# Swapping side chains on a minibinder for acyl carrier protein

The target is an acyl carrier protein from Lentisphaerota. Proteins of this family shuttle growing acyl chains between enzymes.

Target sequence: MTREEIMEAVNATFVEMLEVPREELSPEKEIFKDLGLDSLDMVDLMIGLQRRFGVSLRQNEEIRKIVTLGDVYDFFVKMEAKMREQGIDTSKGLGAAAQEMEKKTESPGNPPDNPA

The site is a mostly helical surface, with a hydrophobic stretch flanked by aspartates and arginines. A 93-residue minibinder sits against it.

Starting binder: GGYSLAEVLQQAPDDYLVDLFRGDLEQFLDAQGITDPARRARLLEALAERRPDVIRFFRTMAELAARIGDEAEFKRIYREARARFFRELIAEN

Structures and binding outcomes here are all computed, not measured. Each mutant is built on and compared with the template, the best design so far. Swaps are always in the binder, and every residue named from Phe32 through Arg64 is the target's.

## p.Tyr3Leu and p.Lys75Val

What do aliphatic side chains do at these positions?

Prediction: The mutant is far inferior by the score. Leu3 still rests against target Gln50 but lacks tyrosine's hydrogen bond to its backbone. Val75 keeps touching Leu40, without lysine's salt bridge to Asp44. Binder Gly2 also loses its backbone hydrogen bond to Arg58, so a loosened N-terminal loop may contribute.

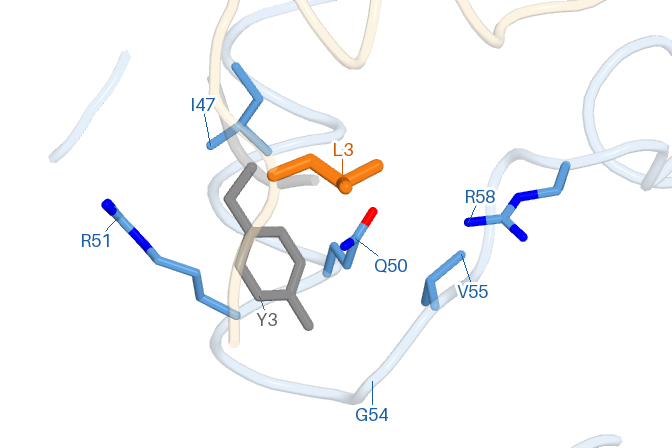
p.Tyr3Leu near target Gln50 and Arg58, with the old side chain gray, the new one orange and target residues blue. Throughout, dashed lines are the polar contacts of just the one model drawn; the discussion ignores those that don't recur across predictions.

## p.Gln27Met and p.Phe74Val

How does methionine fare alongside a smaller residue in helix 4?

Prediction: Predicted affinity falls sharply. In helix 2, Gln27 hydrogen-bonds to the backbone of target Phe32 and Leu37. Met27 only nestles against them and Gly36, suggesting that this backbone prefers a polar partner. Position 74 has just a glancing Leu40 contact to lose.

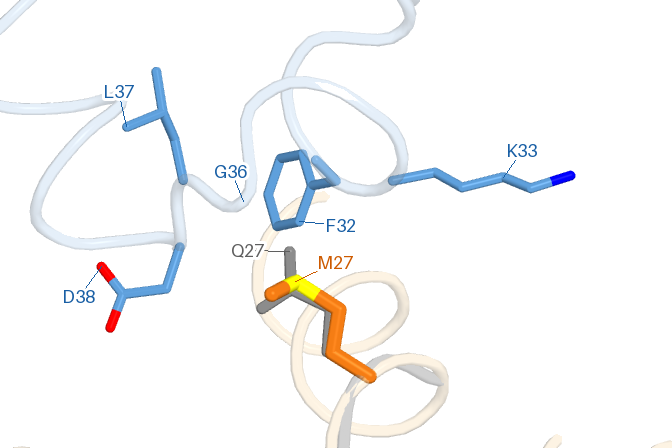
p.Gln27Met beside target Phe32, Gly36 and Leu37.

## p.Lys75Tyr and p.Tyr78Val

What if helix 4 carries its tyrosine one turn earlier?

Prediction: This mutant is predicted to bind worse. Tyr75 replaces the salt bridge to target Asp44 with a hydrogen bond. Val78 still meets Leu40 but has no hydroxyl for Ser39, a plausible source of the setback.

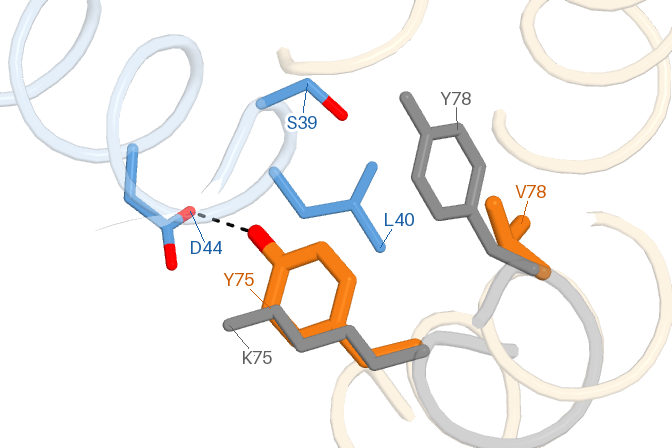
p.Lys75Tyr and p.Tyr78Val with target Ser39, Leu40 and Asp44.

## p.Leu9Tyr and p.Glu71Leu

What comes of enlarging a helix 1 residue and removing an acid?

Prediction: The predicted effect is negative. Tyr9 leans on target Val43, which leucine only grazed, and Leu71 removes a like charge near Asp44. However, binder Asp15 loses its Arg64 salt bridge and Gly2 its Arg58 bond, which may outweigh those changes.

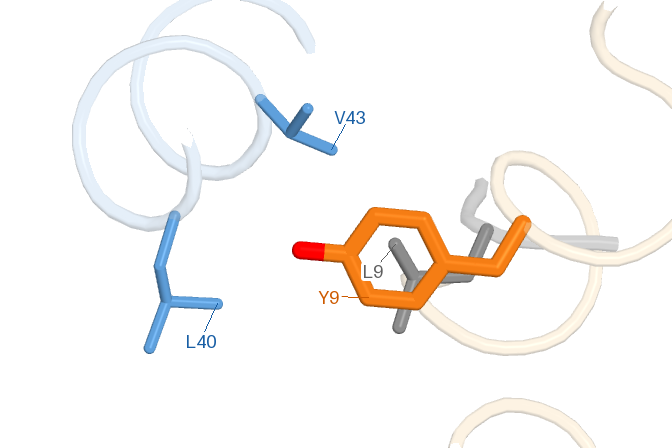
p.Leu9Tyr near target Leu40 and Val43.

## p.Gly1Gln and p.Glu71Asn

Do amides at the periphery matter?

Prediction: The pair is inferior by the score. Gln1 gives up a faint contact with target Arg58, and Asn71 removes the charge near Asp44. Neither engages the target steadily, so the contacts leave the decline unexplained.

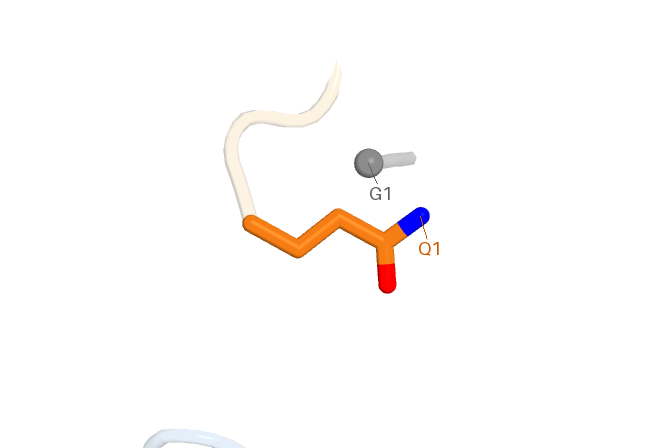
p.Gly1Gln, with the old binder overlaid on the new pose and no target residue close enough to draw.

## p.Asp24Lys and p.Glu71Arg

What happens when acids near target Asp38 and Asp44 become bases?

Prediction: The swaps are predicted to destabilize the complex severely. No reliable binding arrangement emerges. Despite the neighboring charge, Asp24 hydrogen-bonds to both the backbone and side chain of target Ser39, an acceptor role that lysine probably cannot fill.

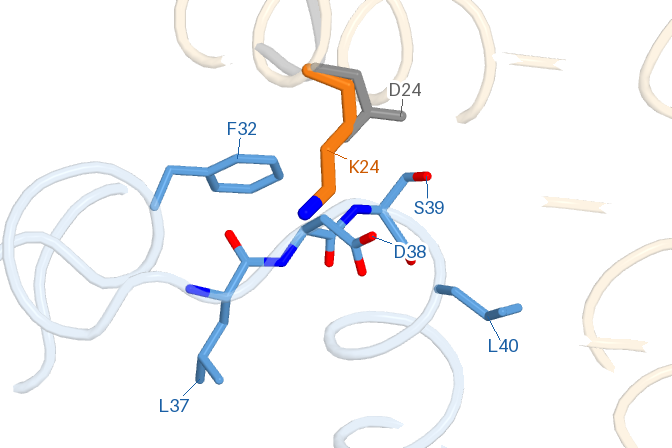
p.Asp24Lys, laid onto the earlier design's pose, near target Asp38 and Ser39.

## p.Tyr3Thr and p.Arg82Ser

How do small hydroxyl residues compare with these large ones?

Prediction: The mutant is predicted to bind much worse. Thr3 hydrogen-bonds to target Gln50 and Arg58, though Gly2 lets go of Arg58. In helix 4, Ser82 seems too short to replace arginine, and both the Asp38 salt bridge and the Ser39 hydrogen bond disappear.

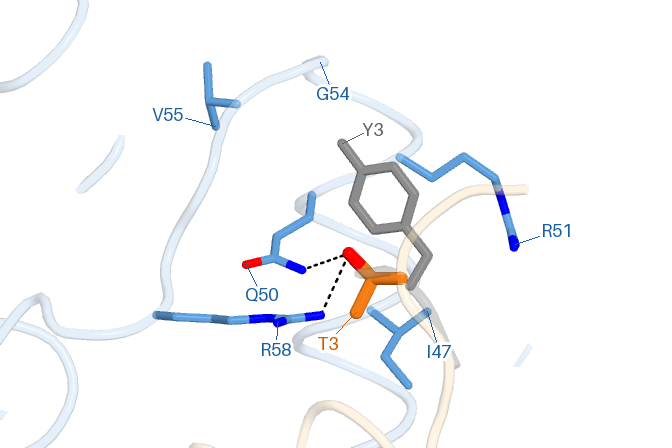
p.Tyr3Thr beside target Gln50 and Arg58.

## p.Val8Thr and p.Glu71Ile

What if helix 1 gains polarity while helix 4 sheds some?

Prediction: Predicted affinity is about unchanged. Threonine, shaped much like valine, keeps the packing against target Val43, Met46 and Ile47, though not Arg58. Ile71 makes no lasting contact. Neither swap is kept.

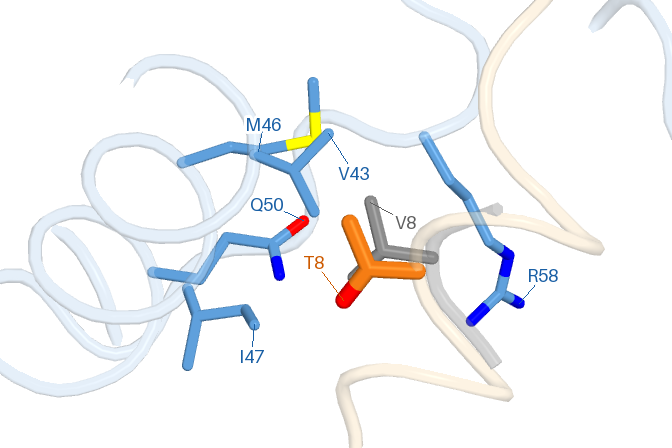
p.Val8Thr facing target Val43, Met46 and Ile47.

## p.Tyr3Glu and p.Asp24Ser

What follows from adding an acid to the N-terminal loop and taking one from helix 2?

Prediction: The predicted effect is strongly negative. Glu3 forms a salt bridge with target Arg58, but the Gly2 bond there vanishes. Ser24 keeps a hydrogen bond to the Ser39 side chain while missing its backbone, which hints that aspartate's fuller grip matters.

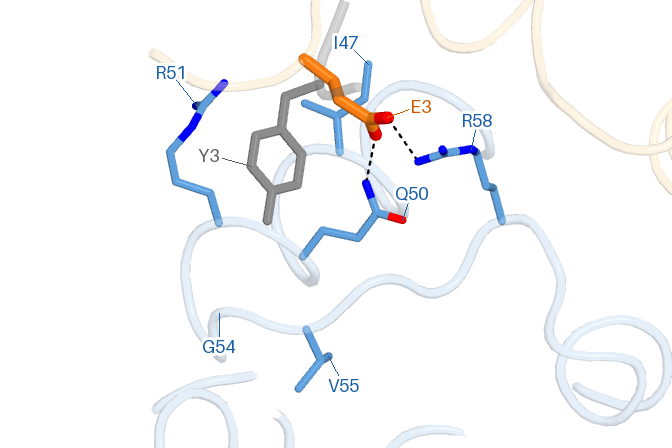
p.Tyr3Glu near target Gln50 and Arg58.

## p.Tyr3Asn and p.Gln11Glu

How about an amide in the loop and an acid in helix 1?

Prediction: Predicted affinity rises, and this mutant becomes the template. Where tyrosine engaged only target Gln50, Asn3 hydrogen-bonds to Gln50 and the Ile47 backbone, and also lies against Ile47. Glu11 turns a hydrogen bond with Arg58 into a salt bridge while retaining the backbone link to Gln59. Either swap could be responsible.

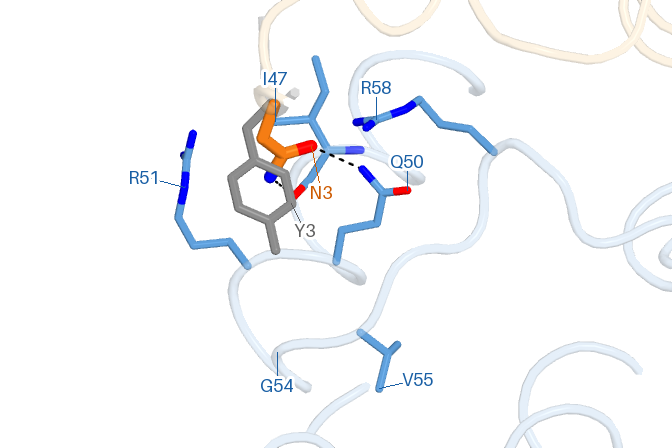
p.Tyr3Asn with target Ile47, Gln50 and Arg58.

## p.Asp24Gly and p.Gln27Leu

What does a less polar helix 2 do?

Prediction: It is far inferior by the score. The binder cannot be placed with confidence. Neither replacement offers side-chain hydrogen bonds, so the links to target Ser39 and the Phe32 and Leu37 backbone are presumably forfeited. Glycine may also weaken the helix.

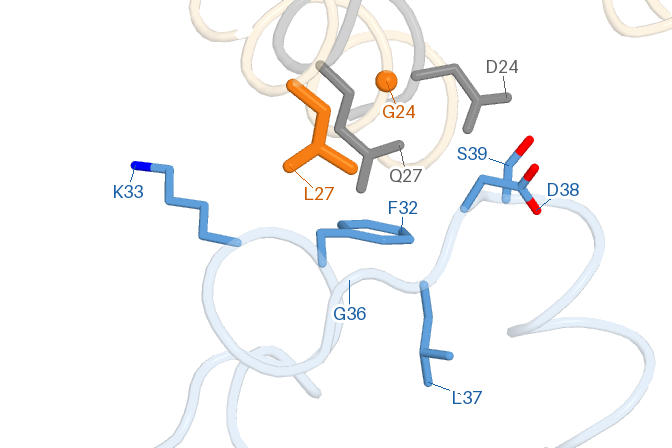
p.Asp24Gly and p.Gln27Leu near target Phe32, Leu37 and Ser39.

## p.Val8Ala and p.Asp15Gln

What results from trimming valine and neutralizing aspartate?

Prediction: These swaps are predicted to destabilize the complex. Of valine's target partners, Ala8 reaches only Ile47. Gln15, in helix 2, loses the Arg64 salt bridge, and binder Asn3 loses its hydrogen bonds. Thinner packing and weaker charge pairing may both count.

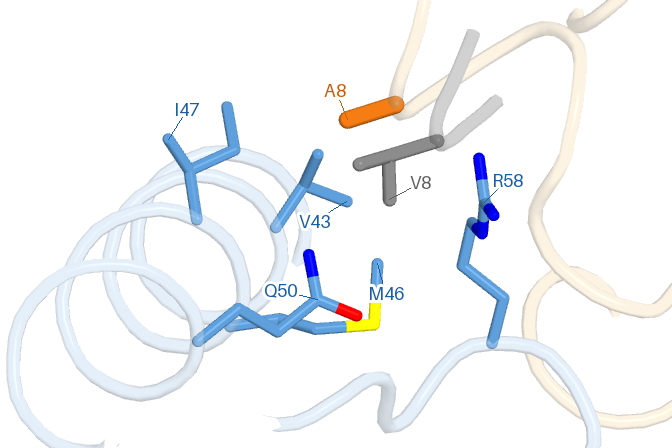
p.Val8Ala facing target Val43, Met46 and Ile47.

## p.Gln27Asn and p.Lys75Ala

How do shorter side chains perform here?

Prediction: The mutant is predicted to bind better and becomes the template. Asn27 retains contact with target Phe32 and the hydrogen bond to the Leu37 backbone, but drops the Phe32 bond. Ala75 gives up the Asp44 salt bridge, which therefore looks dispensable. Binder Leu9 settles against Val43, but the contacts do not clearly explain the gain.

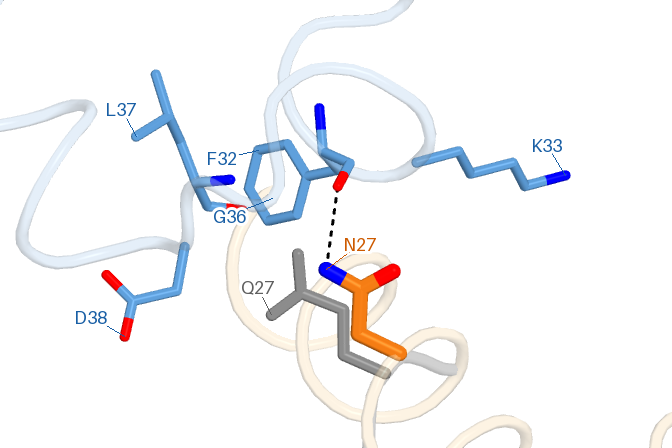
p.Gln27Asn beside target Phe32 and Leu37.

## p.Asp19Glu and p.Tyr78Asn

What if an acid lengthens while a ring gives way to an amide?

Prediction: Predicted affinity falls steeply. Despite keeping its charge, Glu19 in helix 2 loses the salt bridge to target Arg64. Asn78 loses the Ser39 hydrogen bond and merely brushes Leu40. Geometry may matter as much as chemistry here.

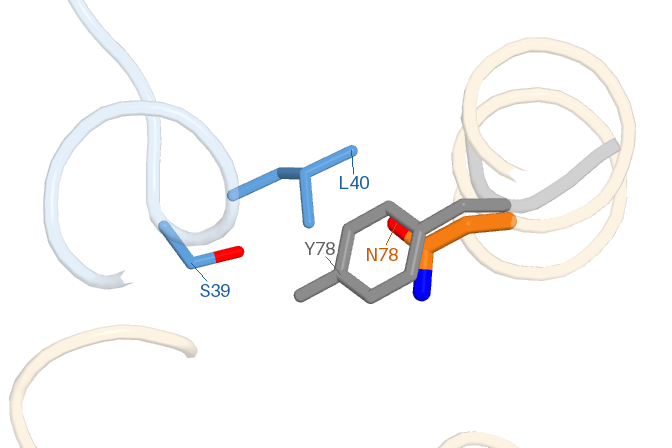
p.Tyr78Asn near target Ser39 and Leu40.

## p.Leu5Met and p.Phe74Tyr

Do conservative swaps shift the balance?

Prediction: The predicted effect is roughly neutral, so the template stays. In helix 1, Met5 preserves leucine's contacts with target Val43 and Ile47 and adds Leu40. Tyr74, like phenylalanine, only skims Leu40.

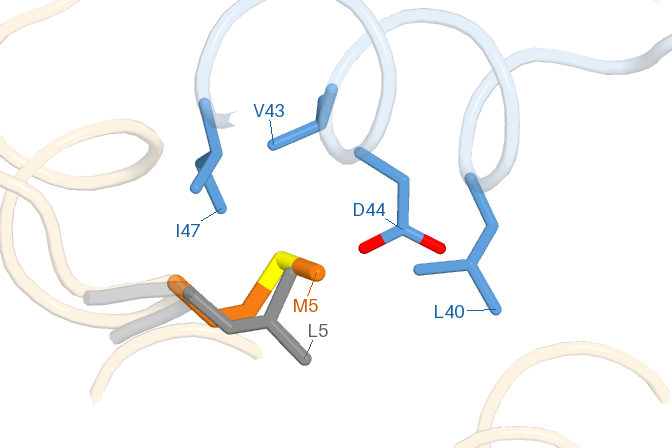
p.Leu5Met with target Leu40, Val43 and Ile47.

## p.Glu26Gln and p.Tyr78Asp

What does moving a negative charge from helix 2 to helix 4 do?

Prediction: This mutant is predicted to bind far worse. Position 26 loses only a marginal contact with target Lys33. Asp78 touches Leu40 but lacks tyrosine's bond to Ser39, and its charge may sit poorly in this acidic region.

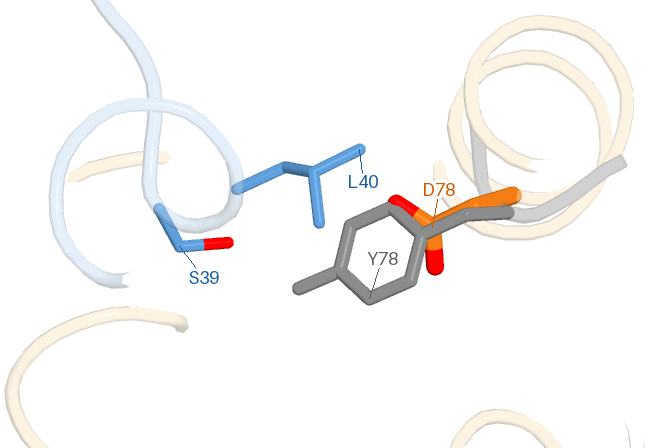
p.Tyr78Asp beside target Ser39 and Leu40.

## p.Ala12Val and p.Leu20Tyr

How does the interface respond to extra bulk?

Prediction: The result is greatly inferior by the score. Val12, in the loop after helix 1, reaches target Met46, while Tyr20 in helix 2 meets the same Phe32, Ser39 and Met42 as leucine. Crowding is possible, but the contacts reveal no clear cause.

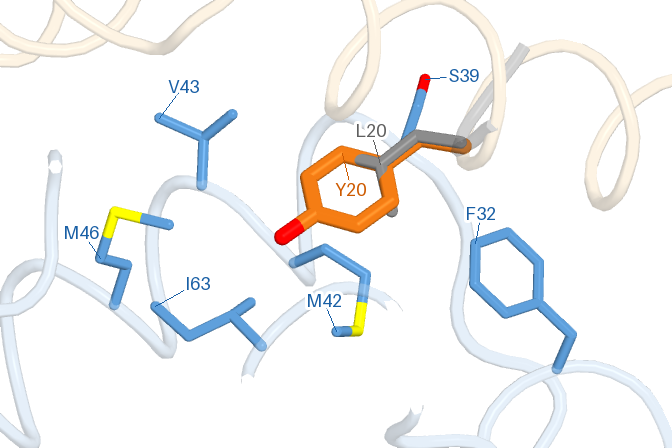
p.Leu20Tyr among target Phe32, Ser39 and Met42.

## The resulting design

The best design overall is superior to the start by the score and has a confidently predicted interface. It carries p.Tyr3Asn, p.Gln11Glu, p.Gln27Asn and p.Lys75Ala.

Final binder: GGNSLAEVLQEAPDDYLVDLFRGDLENFLDAQGITDPARRARLLEALAERRPDVIRFFRTMAELAARIGDEAEFARIYREARARFFRELIAEN

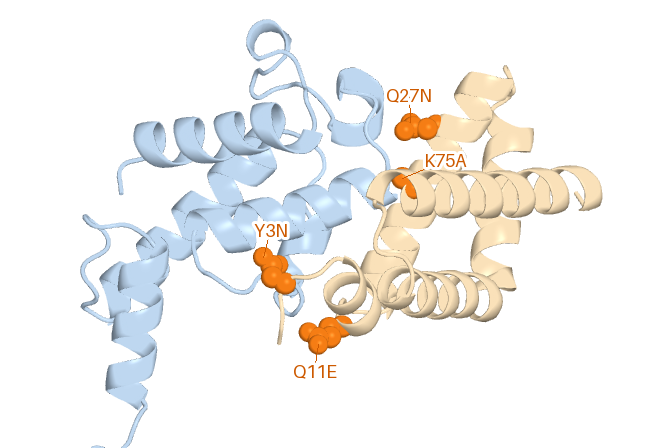
The final complex, with the target pale blue, the binder pale orange and side chains that differ from the start as orange spheres.

## What this target wants

Because the swaps come in pairs, preferences at single positions are inferences. The predictions favor a polar network around target Asp38 and Ser39, supplied by binder Asp24, Tyr78 and Arg82, with Arg79 pairing with Asp38 and Asp41. They also favor acids facing the target's arginines: Glu11 for Arg58, and Asp15 and Asp19 for Arg64.

Across the hydrophobic stretch, the modelled interface rests on medium-sized side chains at binder positions 5, 8, 9 and 20, with methionine apparently tolerated at 5 and threonine at 8. Short amides at 3 and 27 suit the target's exposed backbone, and alanine suffices at 75.

The predictions argue against replacing Asp24, Tyr78 or Arg82, making position 27 hydrophobic, shrinking 8, or enlarging 12 and 20 together. They also give no reason to remove a like charge merely because it looks unfavorable: no mutant that replaces Asp24 or Glu71 comes out ahead.